# A helical minibinder on the tryptophan-rich face of a SpoIIAA-like protein

One tryptophan of this bacterial SpoIIAA-like protein stands out: it packs against two helices of the 94-residue starting binder and hydrogen-bonds to one of them. Every structure here is predicted, and every binding outcome is computed from those structures rather than measured.

Target: MIEFMKESSAGIVGLHVTGMLHESDYAEFLPKLEELFREHGTLRVLFYADSDFRGWDMSAAWQDASLGFRHAADFERLALVGAPDWVVWCVRLSAFLFKGEVRVFSAEELQDAWHWLRG

Starting binder: MIERFRRLVRESLGWTRREVRRRLADNPGLRDRTLEIIDKFERYLMRELDKAEAAGLSRAETREVLAELALQAHYFLMDVNNVFVANEERRRAQ

In silico complex, binder last:
């Protein structure tokens, strides 16, 4: 499941991800996120991986990677919170040409991540 | 740009191999097959990078090639993680 976090506002977007992600999770989520990119040009994004987050199925992986490819220049800051190491490596690869900044935070550092994004 | 990407590929696949050895230790057949697949994928990526260097591409053309290869590598890591998950589910179901 992907949900927008209540702490989101304007061009600062929090995403709480839980369990296994499927194509249906992206079908509802992607149009909203695409609109935010159009509205603000660049976004500062918090990716909060819940402790029960297990990854993406094949179709969700296509949607996730396609989003990263389309918007590689449009992420101003990306905070990975509670993300397992394999997710961090996936992001490092897809963000190779990324002009913005990526930071990794432990689950206990969620508030530090929000502070960094708002700073 | 290409050399920085080569280093990223080596680091990411080096980490991936260490995880394969650790997380598939209980399944040597799957471990060895997965390591062989990683080797083939790394050789593929390095060949594509060699071709890009030899072609004398513009900076913009090089960025396009690297973006495509980065996307493929992202998928590859996701696939390997799915192998780990499937093996753990098999072990727990015994």
């Amino acid at each position: 499941m992907i949900e927008f976090m209540k702490e989101s506002s304007a061009g600062i977007v929090g995403l709480h991800v839980t369990g296994m992600l499927h194509e249906s999770d992206y079908a509802e989520f992607l149009p909203k996120l695409e609109e935010l990119f159009r509205e603000h040009g660049t976004l500062r994004v918090l990716f909060y991986a819940d402790s029960d987050f297990r990854g993406w199925d094949m179709s969700a992986a296509w949607q996730d990677a396609s989003l990263g490819f389309r918007h590689a220049a449009d992420f101003e800051r990306l905070a990975l919170v509670g993300a397992p190491d394999w997710v961090v490596w996936c992001v490092r690869l897809s963000a190779f040409l990324f002009k913005g900044e990526v930071r990794v935070f432990s689950a206990e550092e969620l508030q530090d991540a929000w502070h960094w994004l708002r700073g | 740009m290409i050399e920085r990407f080569r280093r990223l590929v080596r680091e990411s696949l080096g980490w991936t191999r260490r995880e394969v050895r650790r997380r598939l230790a209980d399944n040597p057949g799957l471990r060895d097959r997965t390591l062989e697949i990683i080797d083939k994928f790394e050789r593929y990526l390095m060949r594509e990078l060699d071709k890009a260097e030899a072609a004398g591409l513009s900076r913009a053309e090089t960025r396009e090639v690297l973006a495509e290869l980065a996307l493929q590598a992202h998928y590859f890591l996701m696939d390997v993680n799915n192998v780990f998950v499937a093996n753990e589910e098999r072990r727990r179901a015994q």

That residue is the target's Trp86, lying between the binder's Trp15 and Asn81. The binder's first helix runs along target Trp89, Leu93 and Phe96, while its third reaches from these across to target Trp56, Ala61 and Trp62. Each design edits the incumbent, the best binder so far.

## Around target Phe96 and Cys90

Bearing Glu11→Tyr and Leu66→Arg, the binder is predicted to bind far less strongly. In the incumbent, Glu11 rests on target Trp89 and Leu66 on target Phe96, but the variant has no reliable pose. A charge beside Phe96 may be costly, though the two edits cannot be separated.

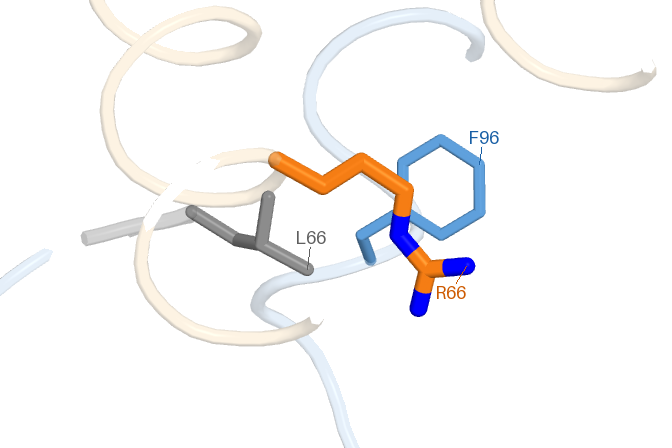
Leu66→Arg beside target Phe96, with the old side chain gray, the new one orange and the target blue. These views use one predicted model apiece and draw its polar contacts as dashes; only those that persist from model to model count as bonds in the text.

For His74→Val, the computed change in binding is negligible, so the incumbent stays. Histidine touches target Cys90 and Ser94 and hydrogen-bonds to the Cys90 backbone. Valine keeps only the Cys90 packing, which suggests the bond adds little.

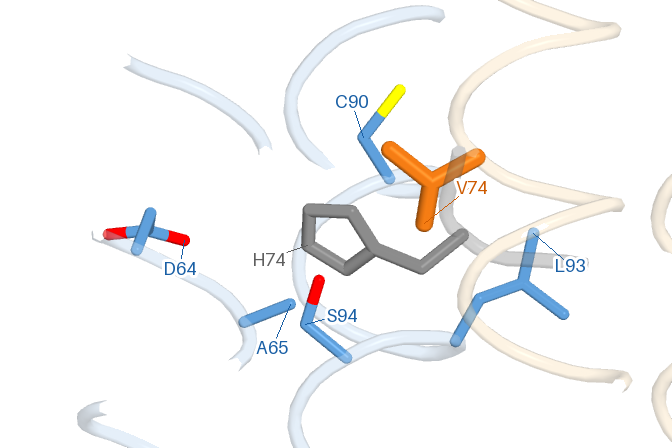
His74→Val among target Cys90, Leu93 and Ser94.

Met1→Ile moves predicted binding essentially nowhere and is not kept. Either greasy side chain at the binder's terminus lies against target Phe96. Elsewhere, binder Tyr75 picks up target Met58, while binder Leu66 leaves Phe96.

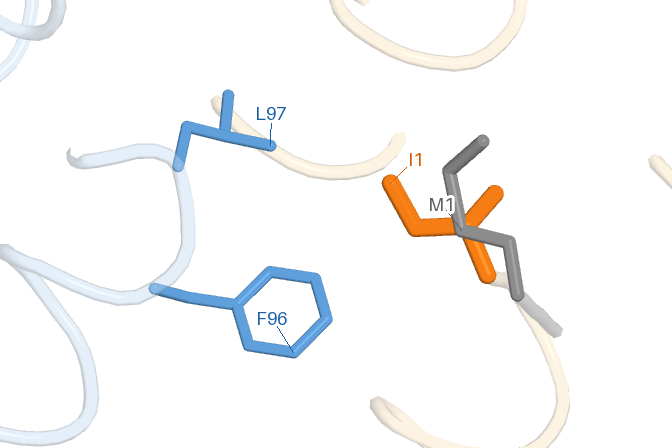
Met1→Ile near target Phe96 and Leu97.

For Phe5→Lys with Leu66→Tyr, the prediction is a large loss of affinity. Both original residues cover target Phe96, from the first and third helices, and the variant cannot be placed with confidence. Making that cover more polar is a plausible cause, but neither edit is isolated.

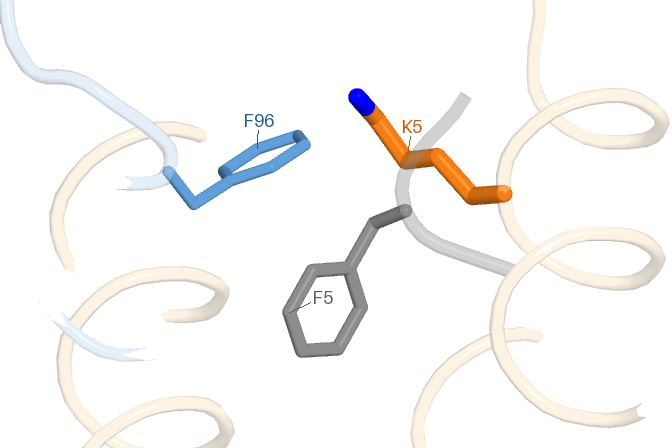
Phe5→Lys beside target Phe96, with the variant laid onto the incumbent's pose.

## Along target Trp86 and Trp89

With Trp15→Tyr, the binder is expected to bind about as strongly, and tryptophan stays. Tyrosine preserves the packing on target Asp85, Trp86 and Trp89 and adds a hydrogen bond to the Trp86 backbone. A smaller aromatic apparently serves at this first-helix position.

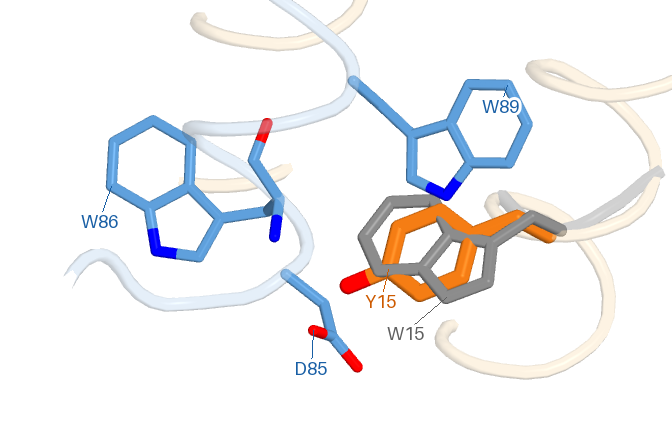
Trp15→Tyr against target Asp85, Trp86 and Trp89.

The modelled effect of Leu77→Ala is a decrease in binding. Leucine reaches from the third helix to target Trp89, Cys90 and Leu93, whereas alanine only grazes Trp86 and Cys90. This probably leaves a hydrophobic gap that a new contact between binder Val85 and target Met20 cannot repay.

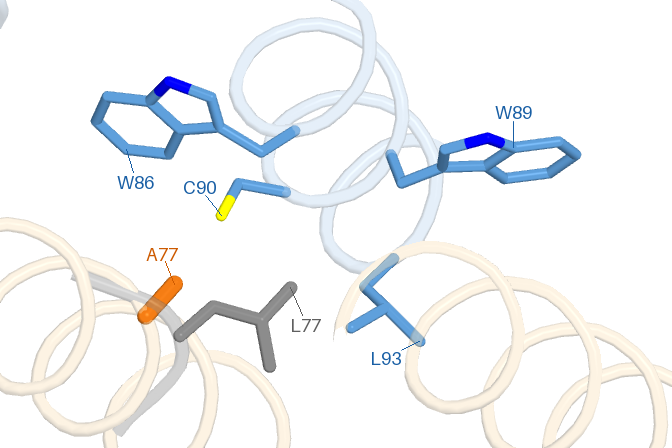
Leu77→Ala among target Trp86, Trp89, Cys90 and Leu93.

Ser12→Trp leaves predicted binding basically where it was. The indole retains serine's contact with target Trp89 and adds Leu93, while binder Glu11 trades Trp89 for a salt bridge to target Arg92. The extra contacts bring no clear benefit, and serine stays.

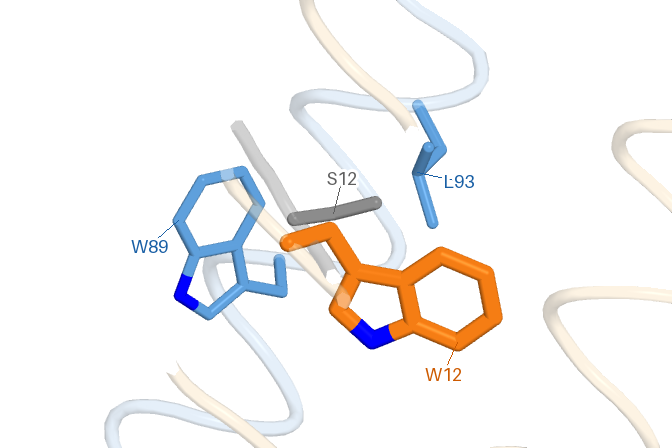
Ser12→Trp beside target Trp89 and Leu93.

## Across the binder's first and third helices

For Arg4→Asn with Tyr75→Phe, the prediction is a gain of affinity, and this design becomes the incumbent. Asparagine gives up arginine's contact with target Phe96, phenylalanine keeps tyrosine's place on target Ala61 and Trp62, and binder Val85 meets target Arg54. Shedding a hydroxyl may suit that nonpolar patch, though either edit could be responsible.

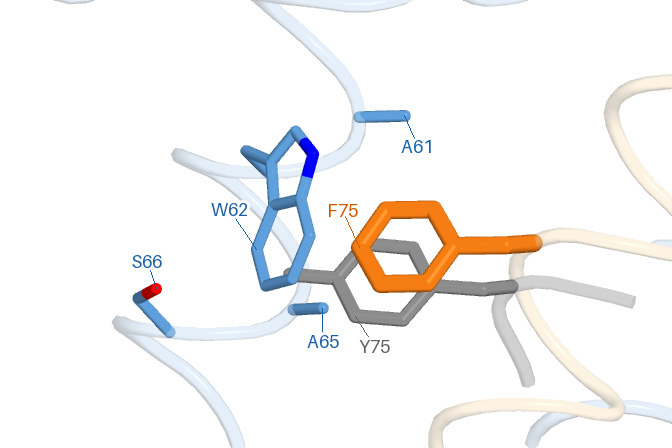
Tyr75→Phe near target Ala61, Trp62, Ala65 and Ser66.

Carrying Leu77→Gly and Asp79→Met, the binder is predicted to bind much more weakly, with no trustworthy pose. The incumbent's Leu77 sits on target Trp89 and Cys90, while its Asp79 just brushes target Met58. Glycine removes that leucine's packing and may loosen the helix, consistent with the alanine result, although methionine could contribute.

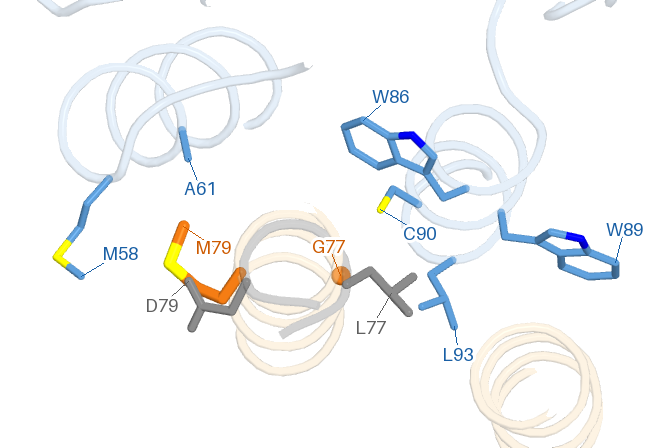
Leu77→Gly and Asp79→Met with target Met58, Trp89, Cys90 and their neighbours.

The computed change for Glu11→Asp with Trp15→Val is a steep decrease in binding. Both positions still touch target Trp89, but valine loses tryptophan's reach to target Asp85 and Trp86, and binder Glu19 now approaches the like-charged Asp85. Since tyrosine is tolerated, I suspect the missing ring, without excluding the aspartate edit.

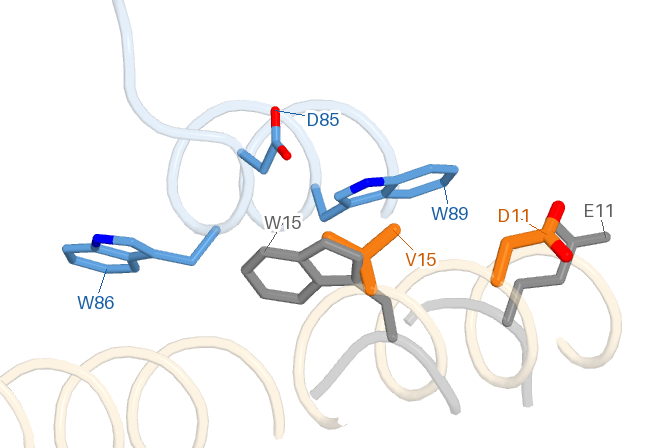
Trp15→Val and Glu11→Asp against target Asp85, Trp86 and Trp89.

Together, Gly14→Ala and Met78→Leu push predicted binding upward, and both carry forward. Binder position 14 makes no lasting target contact either way, so alanine may simply steady the helix. Leucine keeps methionine's contacts with target Trp56 and Trp86 but drops Ala61, and binder Ala70 gains target Ser94 as other contacts lapse. The contacts alone do not explain the gain.

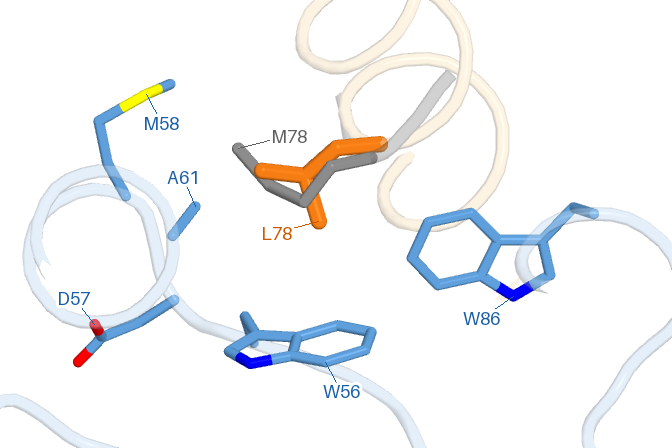
Met78→Leu among target Trp56, Ala61 and Trp86.

For Val9→Ser with Leu71→Met, the prediction is no real change in affinity, and neither is kept. Binder position 9 only skims target Leu93 before and after. Methionine, similarly hydrophobic, takes over leucine's contact with target Phe69.

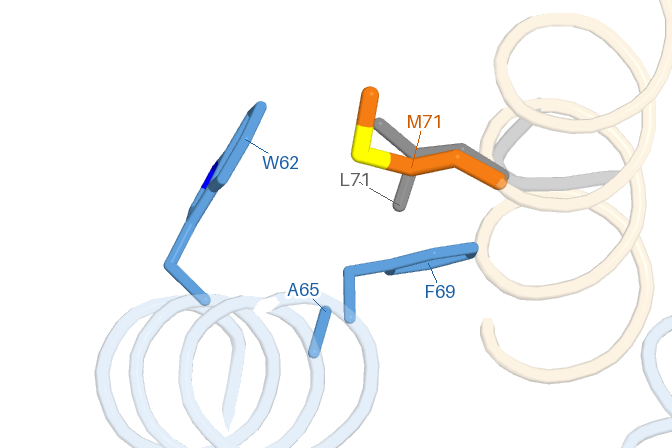
Leu71→Met near target Trp62, Ala65 and Phe69.

## Between target Trp56 and Trp89

Bearing His74→Phe, the binder is predicted to bind more strongly and becomes the incumbent. Histidine's hydrogen bonds to target Ser94 and the Cys90 backbone disappear, but the phenyl ring nestles against target Trp56, Ala61, Trp86 and Cys90. Filling this hydrophobic pocket seems to outweigh those bonds, which would also explain why the smaller valine only breaks even.

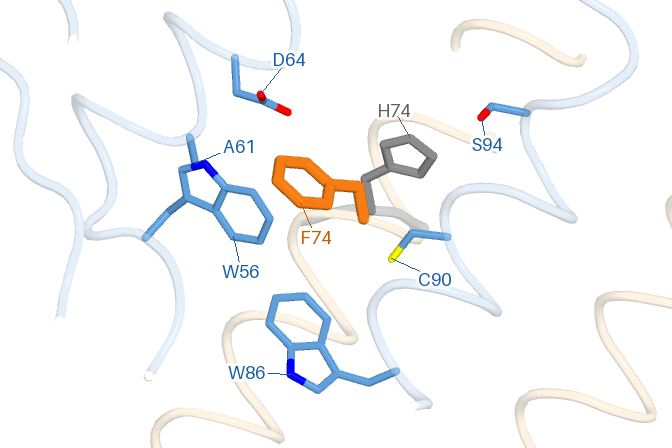
His74→Phe among target Trp56, Ala61, Trp86, Cys90 and Ser94.

On this incumbent, the modelled effect of Ser12→Trp is a decrease in binding. Tryptophan again adds target Leu93 to Trp89, but now binder Leu8 loses Leu93 and binder Phe74 loses target Trp86, even as binder Leu77 gains it. Bulk that was harmless earlier appears to disturb the revised packing.

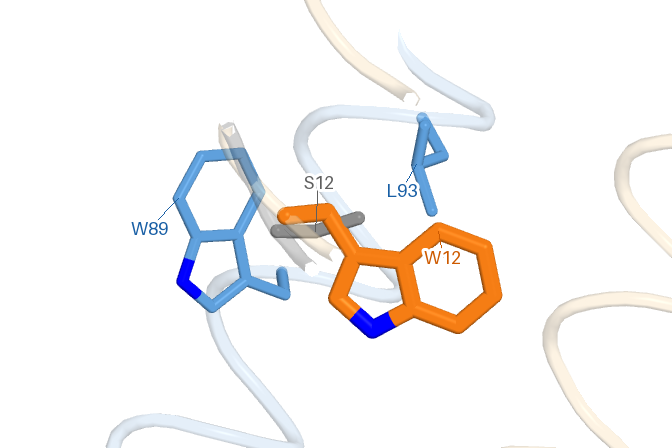
Ser12→Trp with target Trp89 and Leu93.

Tyr44→His and Phe75→Tyr together push predicted binding downward. Binder position 44, on the second helix, has no steady hold on the target in either form. Tyrosine at 75 keeps target Met58 and Ala61 but loses Trp62. That fits a preference for phenylalanine, though histidine might instead unsettle the binder's fold.

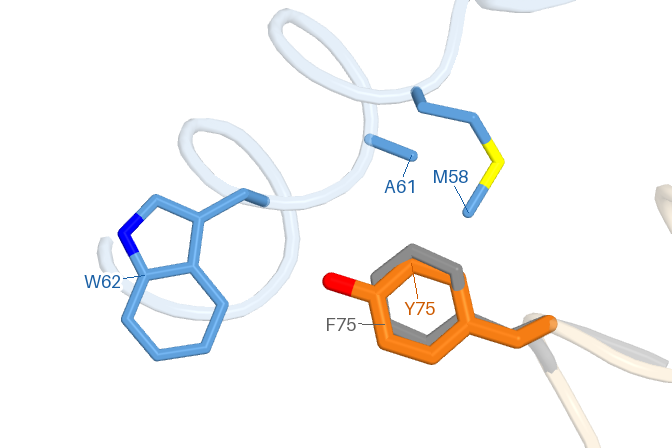
Phe75→Tyr near target Met58, Ala61 and Trp62.

For Ser12→Ala with Leu78→Phe, the prediction is a large loss of affinity. Alanine keeps serine's contact with target Trp89. Phenylalanine adds target Asp57 and Met58 to leucine's Trp56 and Trp86, yet binder Phe74 loses Trp56 and binder Leu8 loses target Leu93. Neighbouring rings may be competing for one pocket, although the alanine is not tested alone.

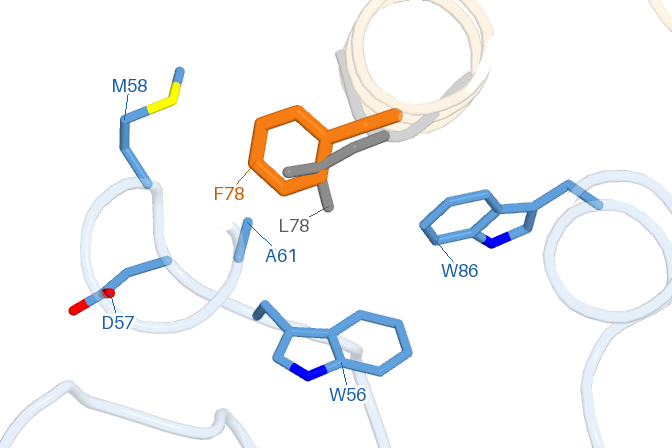
Leu78→Phe among target Trp56, Asp57, Met58 and Trp86.

## The whole interface

The best design carries Arg4→Asn, Gly14→Ala, His74→Phe, Tyr75→Phe and Met78→Leu. It has a confidently modelled interface and is predicted to bind far better than the start.

Final binder: MIENFRRLVRESLAWTRREVRRRLADNPGLRDRTLEIIDKFERYLMRELDKAEAAGLSRAETREVLAELALQAFFFLLDVNNVFVANEERRRAQ

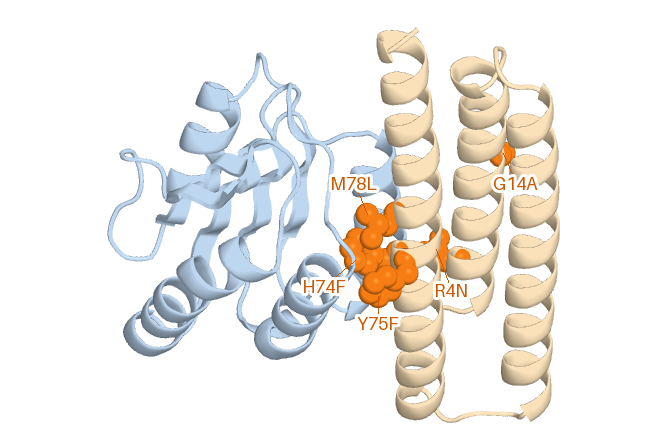
The final complex, with the target pale blue, the binder pale orange and side chains that differ from the start as orange spheres.

The predictions favor a closely fitted hydrophobic face on the binder's third helix. Phe74 has the clearest support, filling the pocket between target Trp56 and Trp86, and binder position 77 does better with leucine than alanine. Phe75 and Leu78 complete that face, though their evidence comes from paired edits. Binder Asn81, never edited, retains its hydrogen bond to target Trp86.

Elsewhere on the binder, the predictions favor an aromatic at 15 and nonpolar residues at 5 and 66 over target Phe96, again judging largely from paired edits. They argue against shrinking 15 or 77, putting charge at 5 or 66, and adding large rings at 12 or 78 once Phe74 is in place.